# Side-chain swaps at the interface between a helical minibinder and peptide-methionine (R)-S-oxide reductase

## The target and its site

The target is peptide-methionine (R)-S-oxide reductase from Euthyneura, a group of snails and slugs; the sequence used may be one domain of the protein. Enzymes of this family repair oxidized methionine by reducing one form of methionine sulfoxide back to methionine.

Target sequence: MTDSQAGTQRPGKVQLDEADLRNRLTPEEFQVTREHGTEQPWTGPLLENKESGTYTCTCCGAELFDSSTKFDSGTGWPSFYDVLKDKDAADLAAIETKPDTSRGKIRTEVLCGKCDAHLGHVFTDGPQPTGLRYCINSVCLKFQPN

The binder is a 70-residue helical minibinder.

Starting binder sequence: DIYYHLYKEFKKNFNFEELSENEEIREVVIKTLQYLSKKLHDGDLTEEEREVFQELKKIYKKIKKLEEAQ

The two are predicted to dock like this:
Amino acid sequence: MTDSQAGTQRPGKVQLDEADLRNRLTPEEFQVTREHGTEQPWTGPLLENKESGTYTCTCCGAELFDSSTKFDSGTGWPSFYDVLKDKDAADLAAIETKPDTSRGKIRTEVLCGKCDAHLGHVFTDGPQPTGLRYCINSVCLKFQPN
Amino acid sequence: DIYYHLYKEFKKNFNFEELSENEEIREVVIKTLQYLSKKLHDGDLTEEEREVFQELKKIYKKIKKLEEAQ
Repeated sequence: MTDSQAGTQRPGKVQLDEADLRNRLTPEEFQVTREHGTEQPWTGPLLENKESGTYTCTCCGAELFDSSTKFDSGTGWPSFYDVLKDKDAADLAAIETKPDTSRGKIRTEVLCGKCDAHLGHVFTDGPQPTGLRYCINSVCLKFQPN
Repeated sequence: DIYYHLYKEFKKNFNFEELSENEEIREVVIKTLQYLSKKLHDGDLTEEEREVFQELKKIYKKIKKLEEAQ
């Protein structure tokens, strides 16, 4: 009997097929989410969105941000000051973070907690109550209106 | 950046409406705005560049309103 106790990873992690992603995603969506690209600022389709709803991962559909935490940072990318909780593990954030030391600067990369899609970076220059600014590529998100 | 210098030259010769409405100038405006956003992200924006950045954001908002009306 095989032991299936190797489940120390976050519940609900998904492994997405690359060929499927290439067929479903635009080249830019793929380059940003899977190849660590960054969209050009001021071009994203959700940048100016002010509607009430939920922002989900383009790759896997995980719920990541609520519209109530979106704010105008004036940077050219969508910005949120907080993140949703993981619906399968409510004590965890819907995202994960990694250090990013590229170009001799230390930044904190933000990833989808379910599928590891690259989303952007988080900074500590954000507004109250959190002081955080999740700077997220618009192409990494889909929007589900309330 | 070539677009930054082109923008400053266009600003000498064109008013706010002209900067927003001419499609070739729009490209220069957008490219300059993108360049300055990256500098802001890197913490490298000078005081002069910050003033230009605020001007470009106003022009950008006008451009987007015109695109929505078409």

Every structure and every outcome below is computed from models of the two proteins together, and none is measured.

The site combines loops and strands. One loop runs from Thr38 to Thr43 and includes Pro41 and Trp42; Gly74, Thr75 and Trp77 lie on another. Phe123 adds a further aromatic surface, and Arg103, Lys105, Arg107 and Arg133 make part of the site positively charged. The starting binder meets it mainly with helix 3, while helix 4 adds contacts around Trp42. Each candidate below is compared with the parent, meaning the best design so far.

## Helices 3 and 4 around Trp42

The first candidate carries K57T, on helix 4 of the binder. The modelled interface deteriorates, and the parent is kept. In the parent, Lys57 lies against the target's Trp42 and its side chain hydrogen-bonds to the backbone of Gly74. Thr57 cannot be placed reliably in the model. Threonine is shorter and has no charged end, so it probably cannot stand in for both contacts.

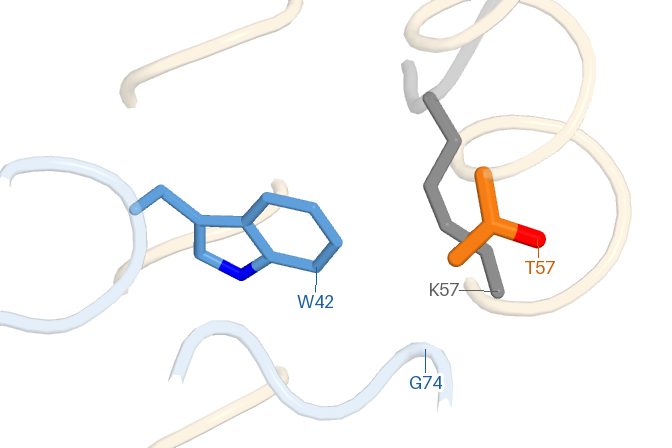
Close-up of K57T, with the old side chain in gray, the new one in orange, and the target's Trp42 and Gly74 in blue. Throughout, dashed lines are the polar contacts of just the one model drawn; the text follows the consensus of the predictions, so the two can differ.

The next candidate combines S37Y/H41R, both on helix 3. The calculation disfavors the pair, and the parent stays. Ser37 touches the target's Pro41 and hydrogen-bonds to Trp42 and to the backbone of Thr75. His41 rests on Trp77 and Phe123 and hydrogen-bonds to Arg107. Neither new side chain settles into a dependable position. Tyrosine is much larger than serine, and arginine brings positive charge towards the target's Arg107; either could be at fault, and the pair alone does not say which.

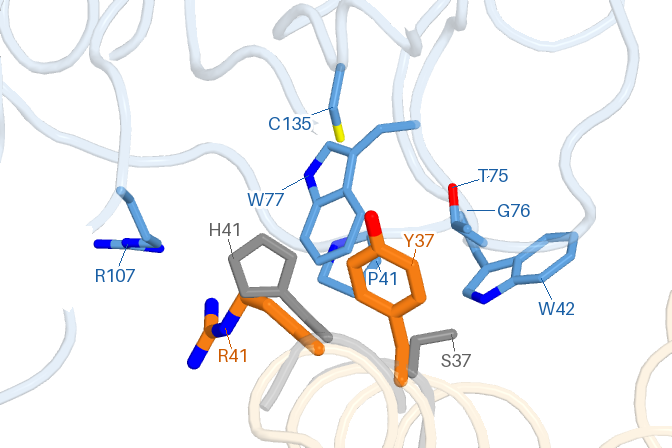
Close-up of S37Y/H41R, laid onto the earlier design's pose, with the target's Pro41, Trp42, Thr75, Gly76, Trp77, Arg107 and Cys135.

L33F follows, also on helix 3. This swap is expected to hurt, so the parent is unchanged. Leu33 packs against the target's Trp42, whereas the model gives Phe33 no trustworthy placement. Since both residues are hydrophobic, the added bulk is the likelier problem.

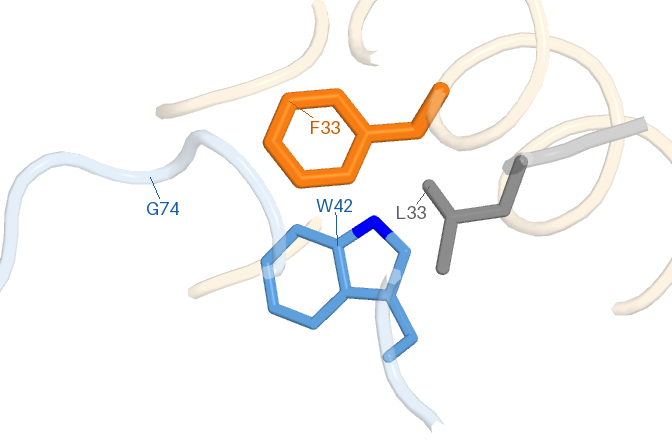
Close-up of L33F, with the target's Trp42 and Gly74.

Another candidate pairs L33V/S37E on helix 3. Its modelled interface is worse than the parent's, which remains in place. The parent's Leu33 covers the target's Trp42, and its Ser37 bonds to Trp42 and to the backbone of Thr75 while touching Pro41. Both replacements are left without a clear position. Valine is smaller than leucine, and glutamate is larger than serine and charged, so each might contribute; their shares cannot be separated here.

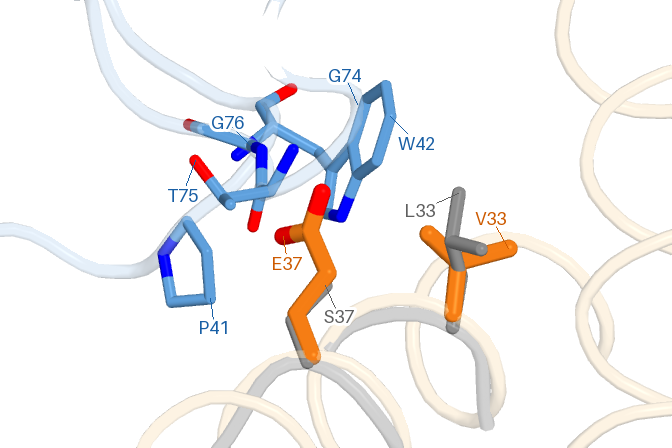
Close-up of L33V/S37E, laid onto the earlier design's pose, with the target's Pro41, Trp42, Gly74, Thr75 and Gly76.

Position 57 on helix 4 changes again with K57S. The calculation disfavors this swap too, and the parent holds. What is at stake is Lys57's packing on the target's Trp42 and its hydrogen bond to the backbone of Gly74. Ser57 has no confident placement. Serine can form hydrogen bonds, but it is far shorter than lysine, which may leave it out of reach.

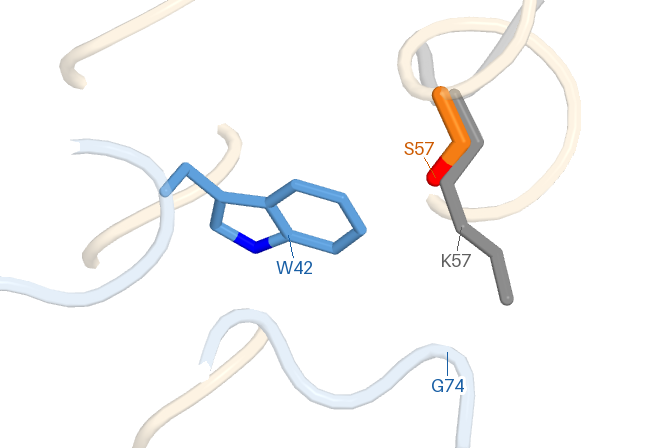
Close-up of K57S, laid onto the earlier design's pose, with the target's Trp42 and Gly74.

Q34N alters helix 3 where it faces the target's Pro41. The swap is expected to weaken binding, and the parent is retained. Gln34 packs on Pro41 and its side chain hydrogen-bonds to that residue's backbone; Asn34 has no well-defined pose. Asparagine carries the same amide group on a shorter side chain, so lost reach is a reasonable inference.

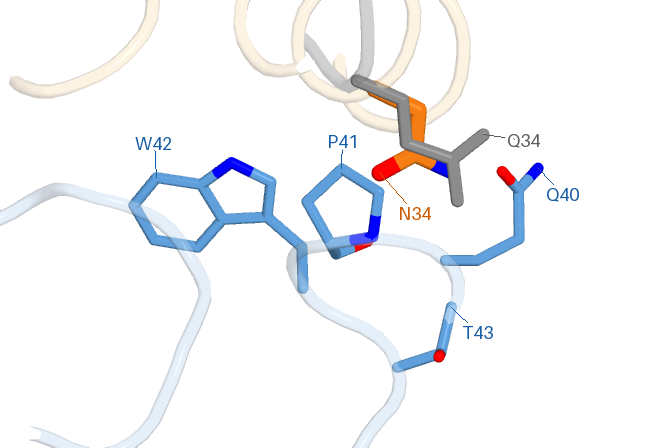
Close-up of Q34N, with the target's Gln40, Pro41, Trp42 and Thr43.

## The loop near Lys105 and the outer part of helix 4

D44F sits in the binder loop that follows helix 3. The modelled interface is essentially unchanged, and the parent is not replaced. Asp44 only grazes the target's Lys105, and Phe44 makes no lasting contact. Elsewhere, the backbone of His41 gains a hydrogen bond to Lys105 and Tyr60 gains packing on Glu48, while Leu40 loses its contact with Thr75. These gains and losses may roughly cancel.

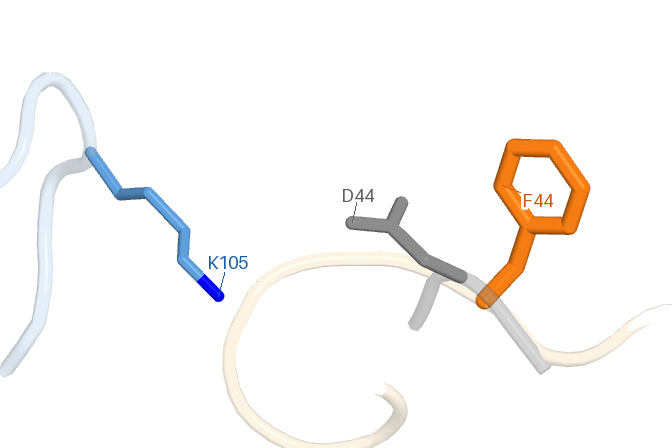
Close-up of D44F, with the target's Lys105.

Y60E is a swap on helix 4. It makes the modelled interface worse, leaving the parent as it was. Tyr60 packs against the target's Trp42, but Glu60 finds no reliable position there. Glutamate has no aromatic ring and carries a negative charge, which makes it a poor substitute for an aromatic partner of tryptophan.

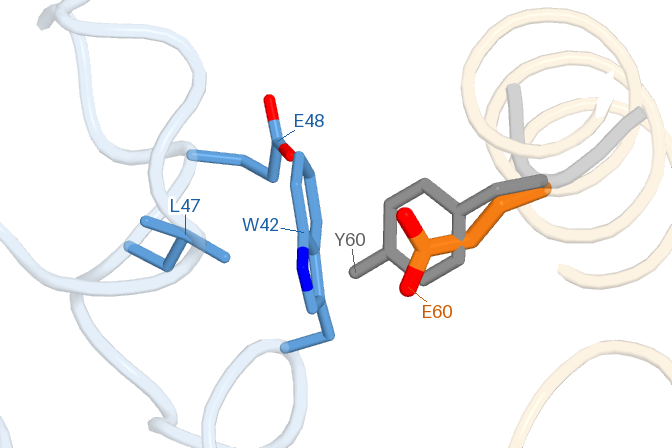
Close-up of Y60E, laid onto the earlier design's pose, with the target's Trp42, Leu47 and Glu48.

## Ser37 and Lys57 facing Trp42

S37Y now appears by itself on helix 3. The calculation disfavors it, and the parent stands. Ser37's contacts with the target's Pro41, Trp42 and Thr75 give way to a tyrosine that the model cannot place with confidence. Size is again the likely obstacle. S37Y alone is therefore enough to do harm in the model, while the effect of H41R in the earlier pair remains open.

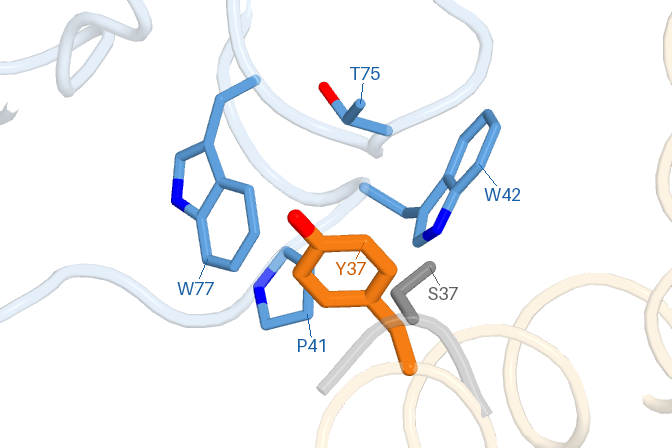
Close-up of S37Y, with the target's Pro41, Trp42, Thr75 and Trp77.

K57M returns to helix 4. The modelled interface again deteriorates, and the parent is kept. Met57 has no firm pose where Lys57 packs on the target's Trp42 and hydrogen-bonds to the backbone of Gly74. Methionine is long and could in principle cover a hydrophobic surface, but it has no charged amine to form that hydrogen bond. Length without a polar end seems insufficient.

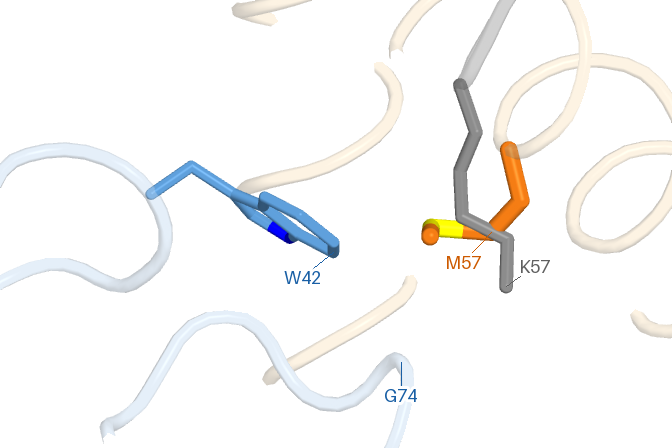
Close-up of K57M, with the target's Trp42 and Gly74.

## Helix 3 from Thr38 to Phe123

K38F lies on helix 3. The modelled interface improves, and this candidate becomes the parent. Lys38 had hydrogen-bonded to the target's Gln40 and packed on Pro41. Phe38 gives up the hydrogen bond but lies against Thr38, Gln40, Pro41 and Trp77 of the target. A hydrophobic, aromatic side chain plausibly suits the neighborhood of proline and tryptophan better than a charged one.

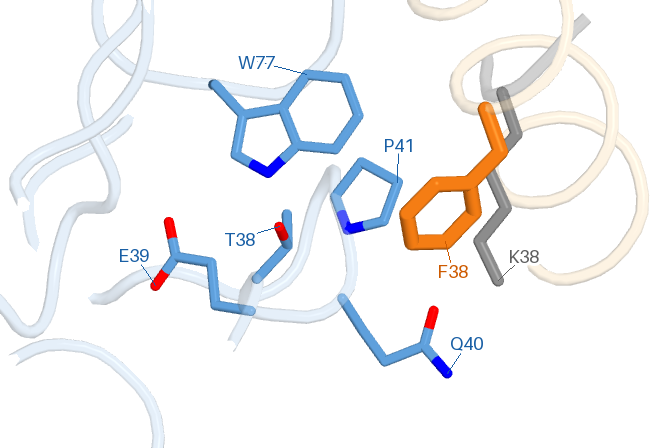
Close-up of K38F, with the target's Thr38, Glu39, Gln40, Pro41 and Trp77.

H41N comes next, with K38F already in the parent. The calculation favors the swap, which is carried forward. His41 packed on the target's Trp77, His121 and Phe123 and hydrogen-bonded to Arg107. Asn41 keeps Trp77 and Phe123, loses His121, and hydrogen-bonds to Arg133 instead. Phe38 also loses its contact with Gln40. Asparagine is smaller yet still polar, which may suit this mixed surface, but the exchange of contacts does not clearly explain the gain.

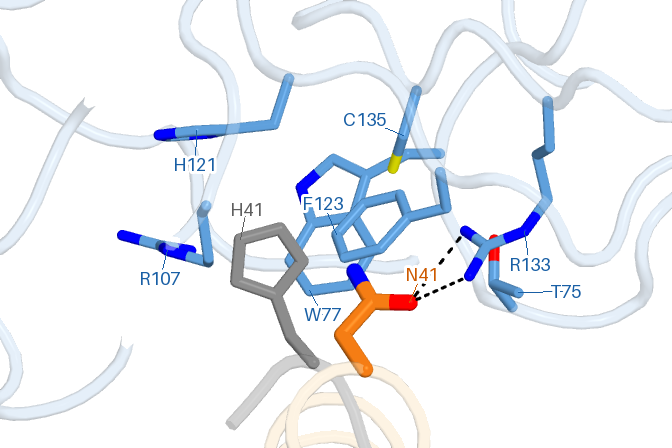
Close-up of H41N, with the target's Thr75, Trp77, Arg107, His121, Phe123, Arg133 and Cys135.

## Leu33, Gln34 and Leu40 along helix 3

L33Y/L40Y replaces two leucines on helix 3. The modelled interface deteriorates badly, and the parent is unchanged. Leu33 packs on the target's Trp42 and Leu40 on Thr75; neither tyrosine has a dependable position. Tyrosine is bulkier and more polar than leucine, which could be costly at either place. The pair does not show where the damage arises.

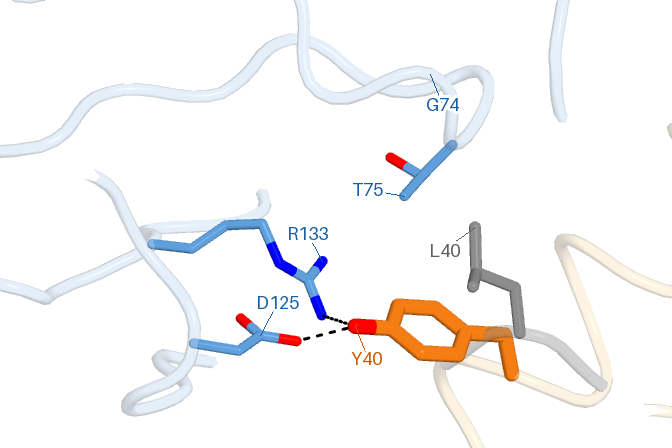
Close-up of L40Y, with the target's Gly74, Thr75, Asp125 and Arg133.

Q34K/K57G changes helix 3 and helix 4 together. A large loss is predicted, so the parent stays. Gln34 contacts the target's Pro41 through packing and a hydrogen bond to its backbone, while Lys57 does the equivalent at Trp42 and Gly74. Lys34 is not confidently placed, and Gly57 has no side chain with which to replace lysine's contacts. Lysine also lacks glutamine's amide, but the two effects cannot be divided.

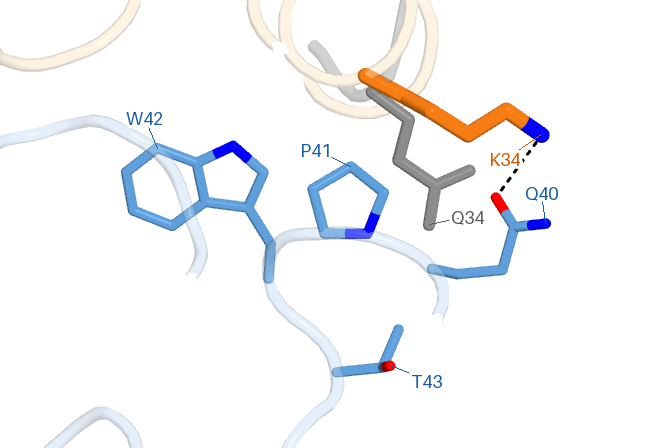
Close-up of Q34K, with the target's Gln40, Pro41, Trp42 and Thr43.

L40M is a single swap on helix 3. It is expected neither to help nor to hurt, and the parent is retained. Leu40 and Met40 both pack on the target's Thr75. The two side chains are similarly hydrophobic, which fits the lack of change.

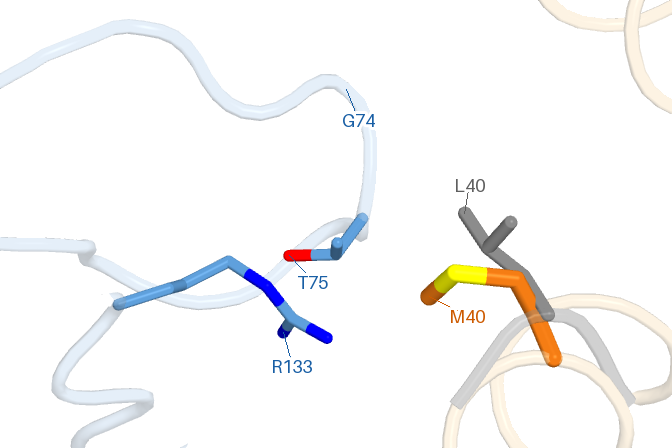
Close-up of L40M, with the target's Gly74, Thr75 and Arg133.

L33Y now stands alone. The calculation strongly disfavors it, and the parent remains. Leu33's packing on the target's Trp42 is replaced by a tyrosine without a reliable pose, probably because of its extra size, its polar group or both. This one swap is enough for a large predicted loss, so the earlier pair says little about L40Y.

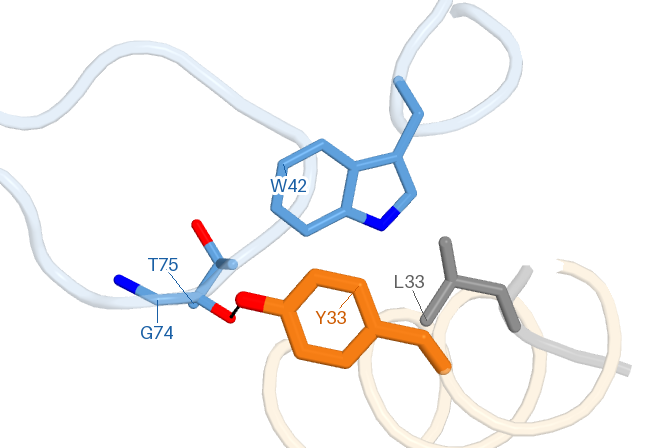
Close-up of L33Y, with the target's Trp42, Gly74 and Thr75.

## The start of helix 3 and residues away from the target

I30F sits near the start of helix 3. The modelled interface improves, and the swap joins the parent. Ile30 had no lasting contact with the target, whereas Phe30 packs on Trp42. Phe38 regains its contact with Gln40, although the binder's Phe53 no longer touches Trp42. The new aromatic contact is a plausible source of the gain.

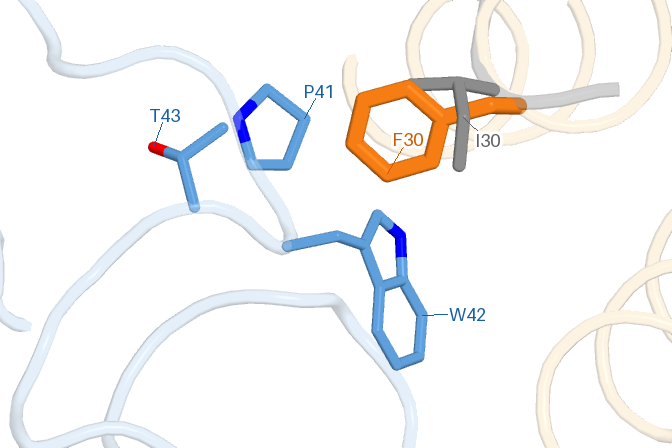
Close-up of I30F, with the target's Pro41, Trp42 and Thr43.

F14Y/L40F joins a loop swap to one on helix 3. The calculation favors the pair, and both changes enter the parent. Position 14 has no steady contact with the target before or after. Leu40 and Phe40 both pack on Thr75. A larger hydrophobic surface at position 40 might help, but the listed contacts do not explain the improvement, and neither swap can claim it alone.

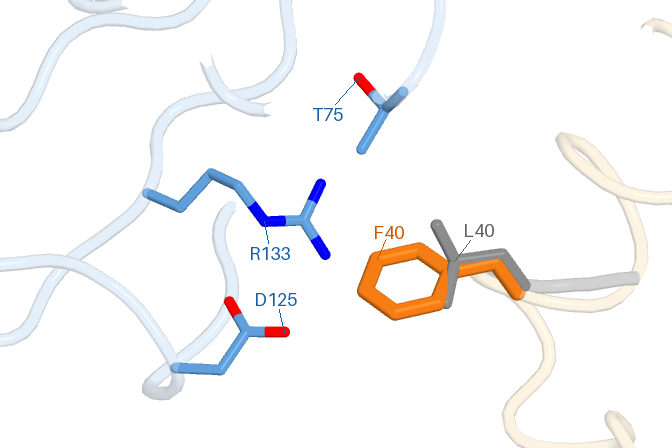
Close-up of L40F, with the target's Thr75, Asp125 and Arg133.

Y7F is a swap on helix 1. The prediction is level with the parent, which is therefore kept. Neither Tyr7 nor Phe7 has a steady contact with the target, and removing one hydroxyl group there appears to matter little.

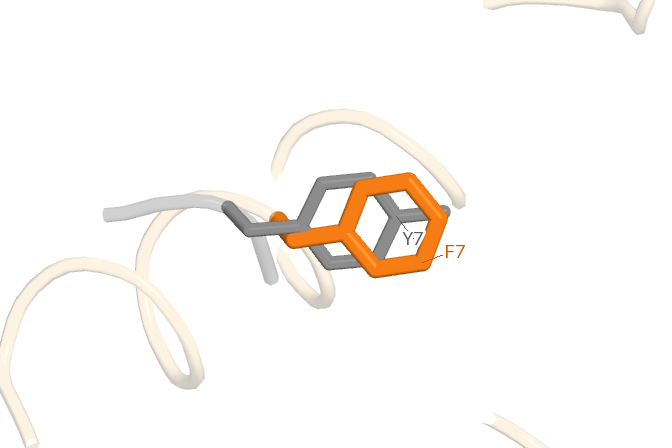
Close-up of Y7F, with no target residue close enough to be drawn.

## The resulting interface

The best design overall is the parent left after Y7F. It carries F14Y, I30F, K38F, L40F and H41N, and its modelled interface is far better than that of the starting design.

Best binder sequence: DIYYHLYKEFKKNYNFEELSENEEIREVVFKTLQYLSFKFNDGDLTEEEREVFQELKKIYKKIKKLEEAQ

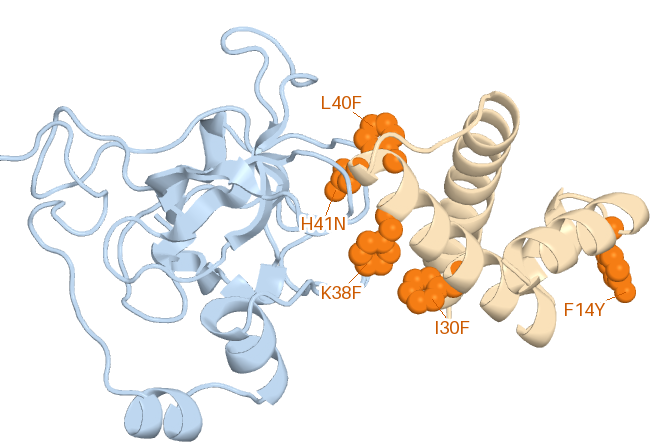
The whole complex, with the target in pale blue, the binder in pale orange, and the side chains that differ from the start as orange spheres.

## What this target wants from a binder

The predictions favor a helix 3 that is hydrophobic where it meets Trp42, Pro41 and Trp77, with compact polar residues in between. Phenylalanine suits positions 30 and 38, where it packs on Trp42 and on the stretch from Thr38 to Trp77. Position 33 favors leucine: phenylalanine and tyrosine are each disfavored alone, and valine appears only in a losing pair. Aromatic residues are thus welcome at particular places, not everywhere.

Position 34 favors glutamine, whose length and amide both seem useful at Pro41. Position 37 favors small, polar serine; tyrosine hurts by itself, while glutamate was seen only beside L33V. At position 41, asparagine is preferred to histidine, and arginine remains unresolved. Position 40 accepts leucine or methionine equally. Phenylalanine there belongs to a favored pair, so its own merit is uncertain.

On helix 4, lysine at position 57 is the clearest requirement. Threonine, serine and methionine are all disfavored, which suggests that both its length and its polar end matter at Trp42 and Gly74. Tyrosine at position 60 packs on Trp42 and hydrogen-bonds to its backbone, and glutamate is a poor replacement.

Negative charge looks compatible with the target's basic patch: in the best model, Asp42 forms salt bridges with Arg103 and Arg107, and Asp44 with Lys105. Asp42 was never varied, however, and D44F made no clear difference in the starting design, so the value of these charges is unproven even within the predictions. Above all, the calculations advise against disturbing Leu33, Gln34, Ser37, Lys57 and Tyr60 when improving the surface around them.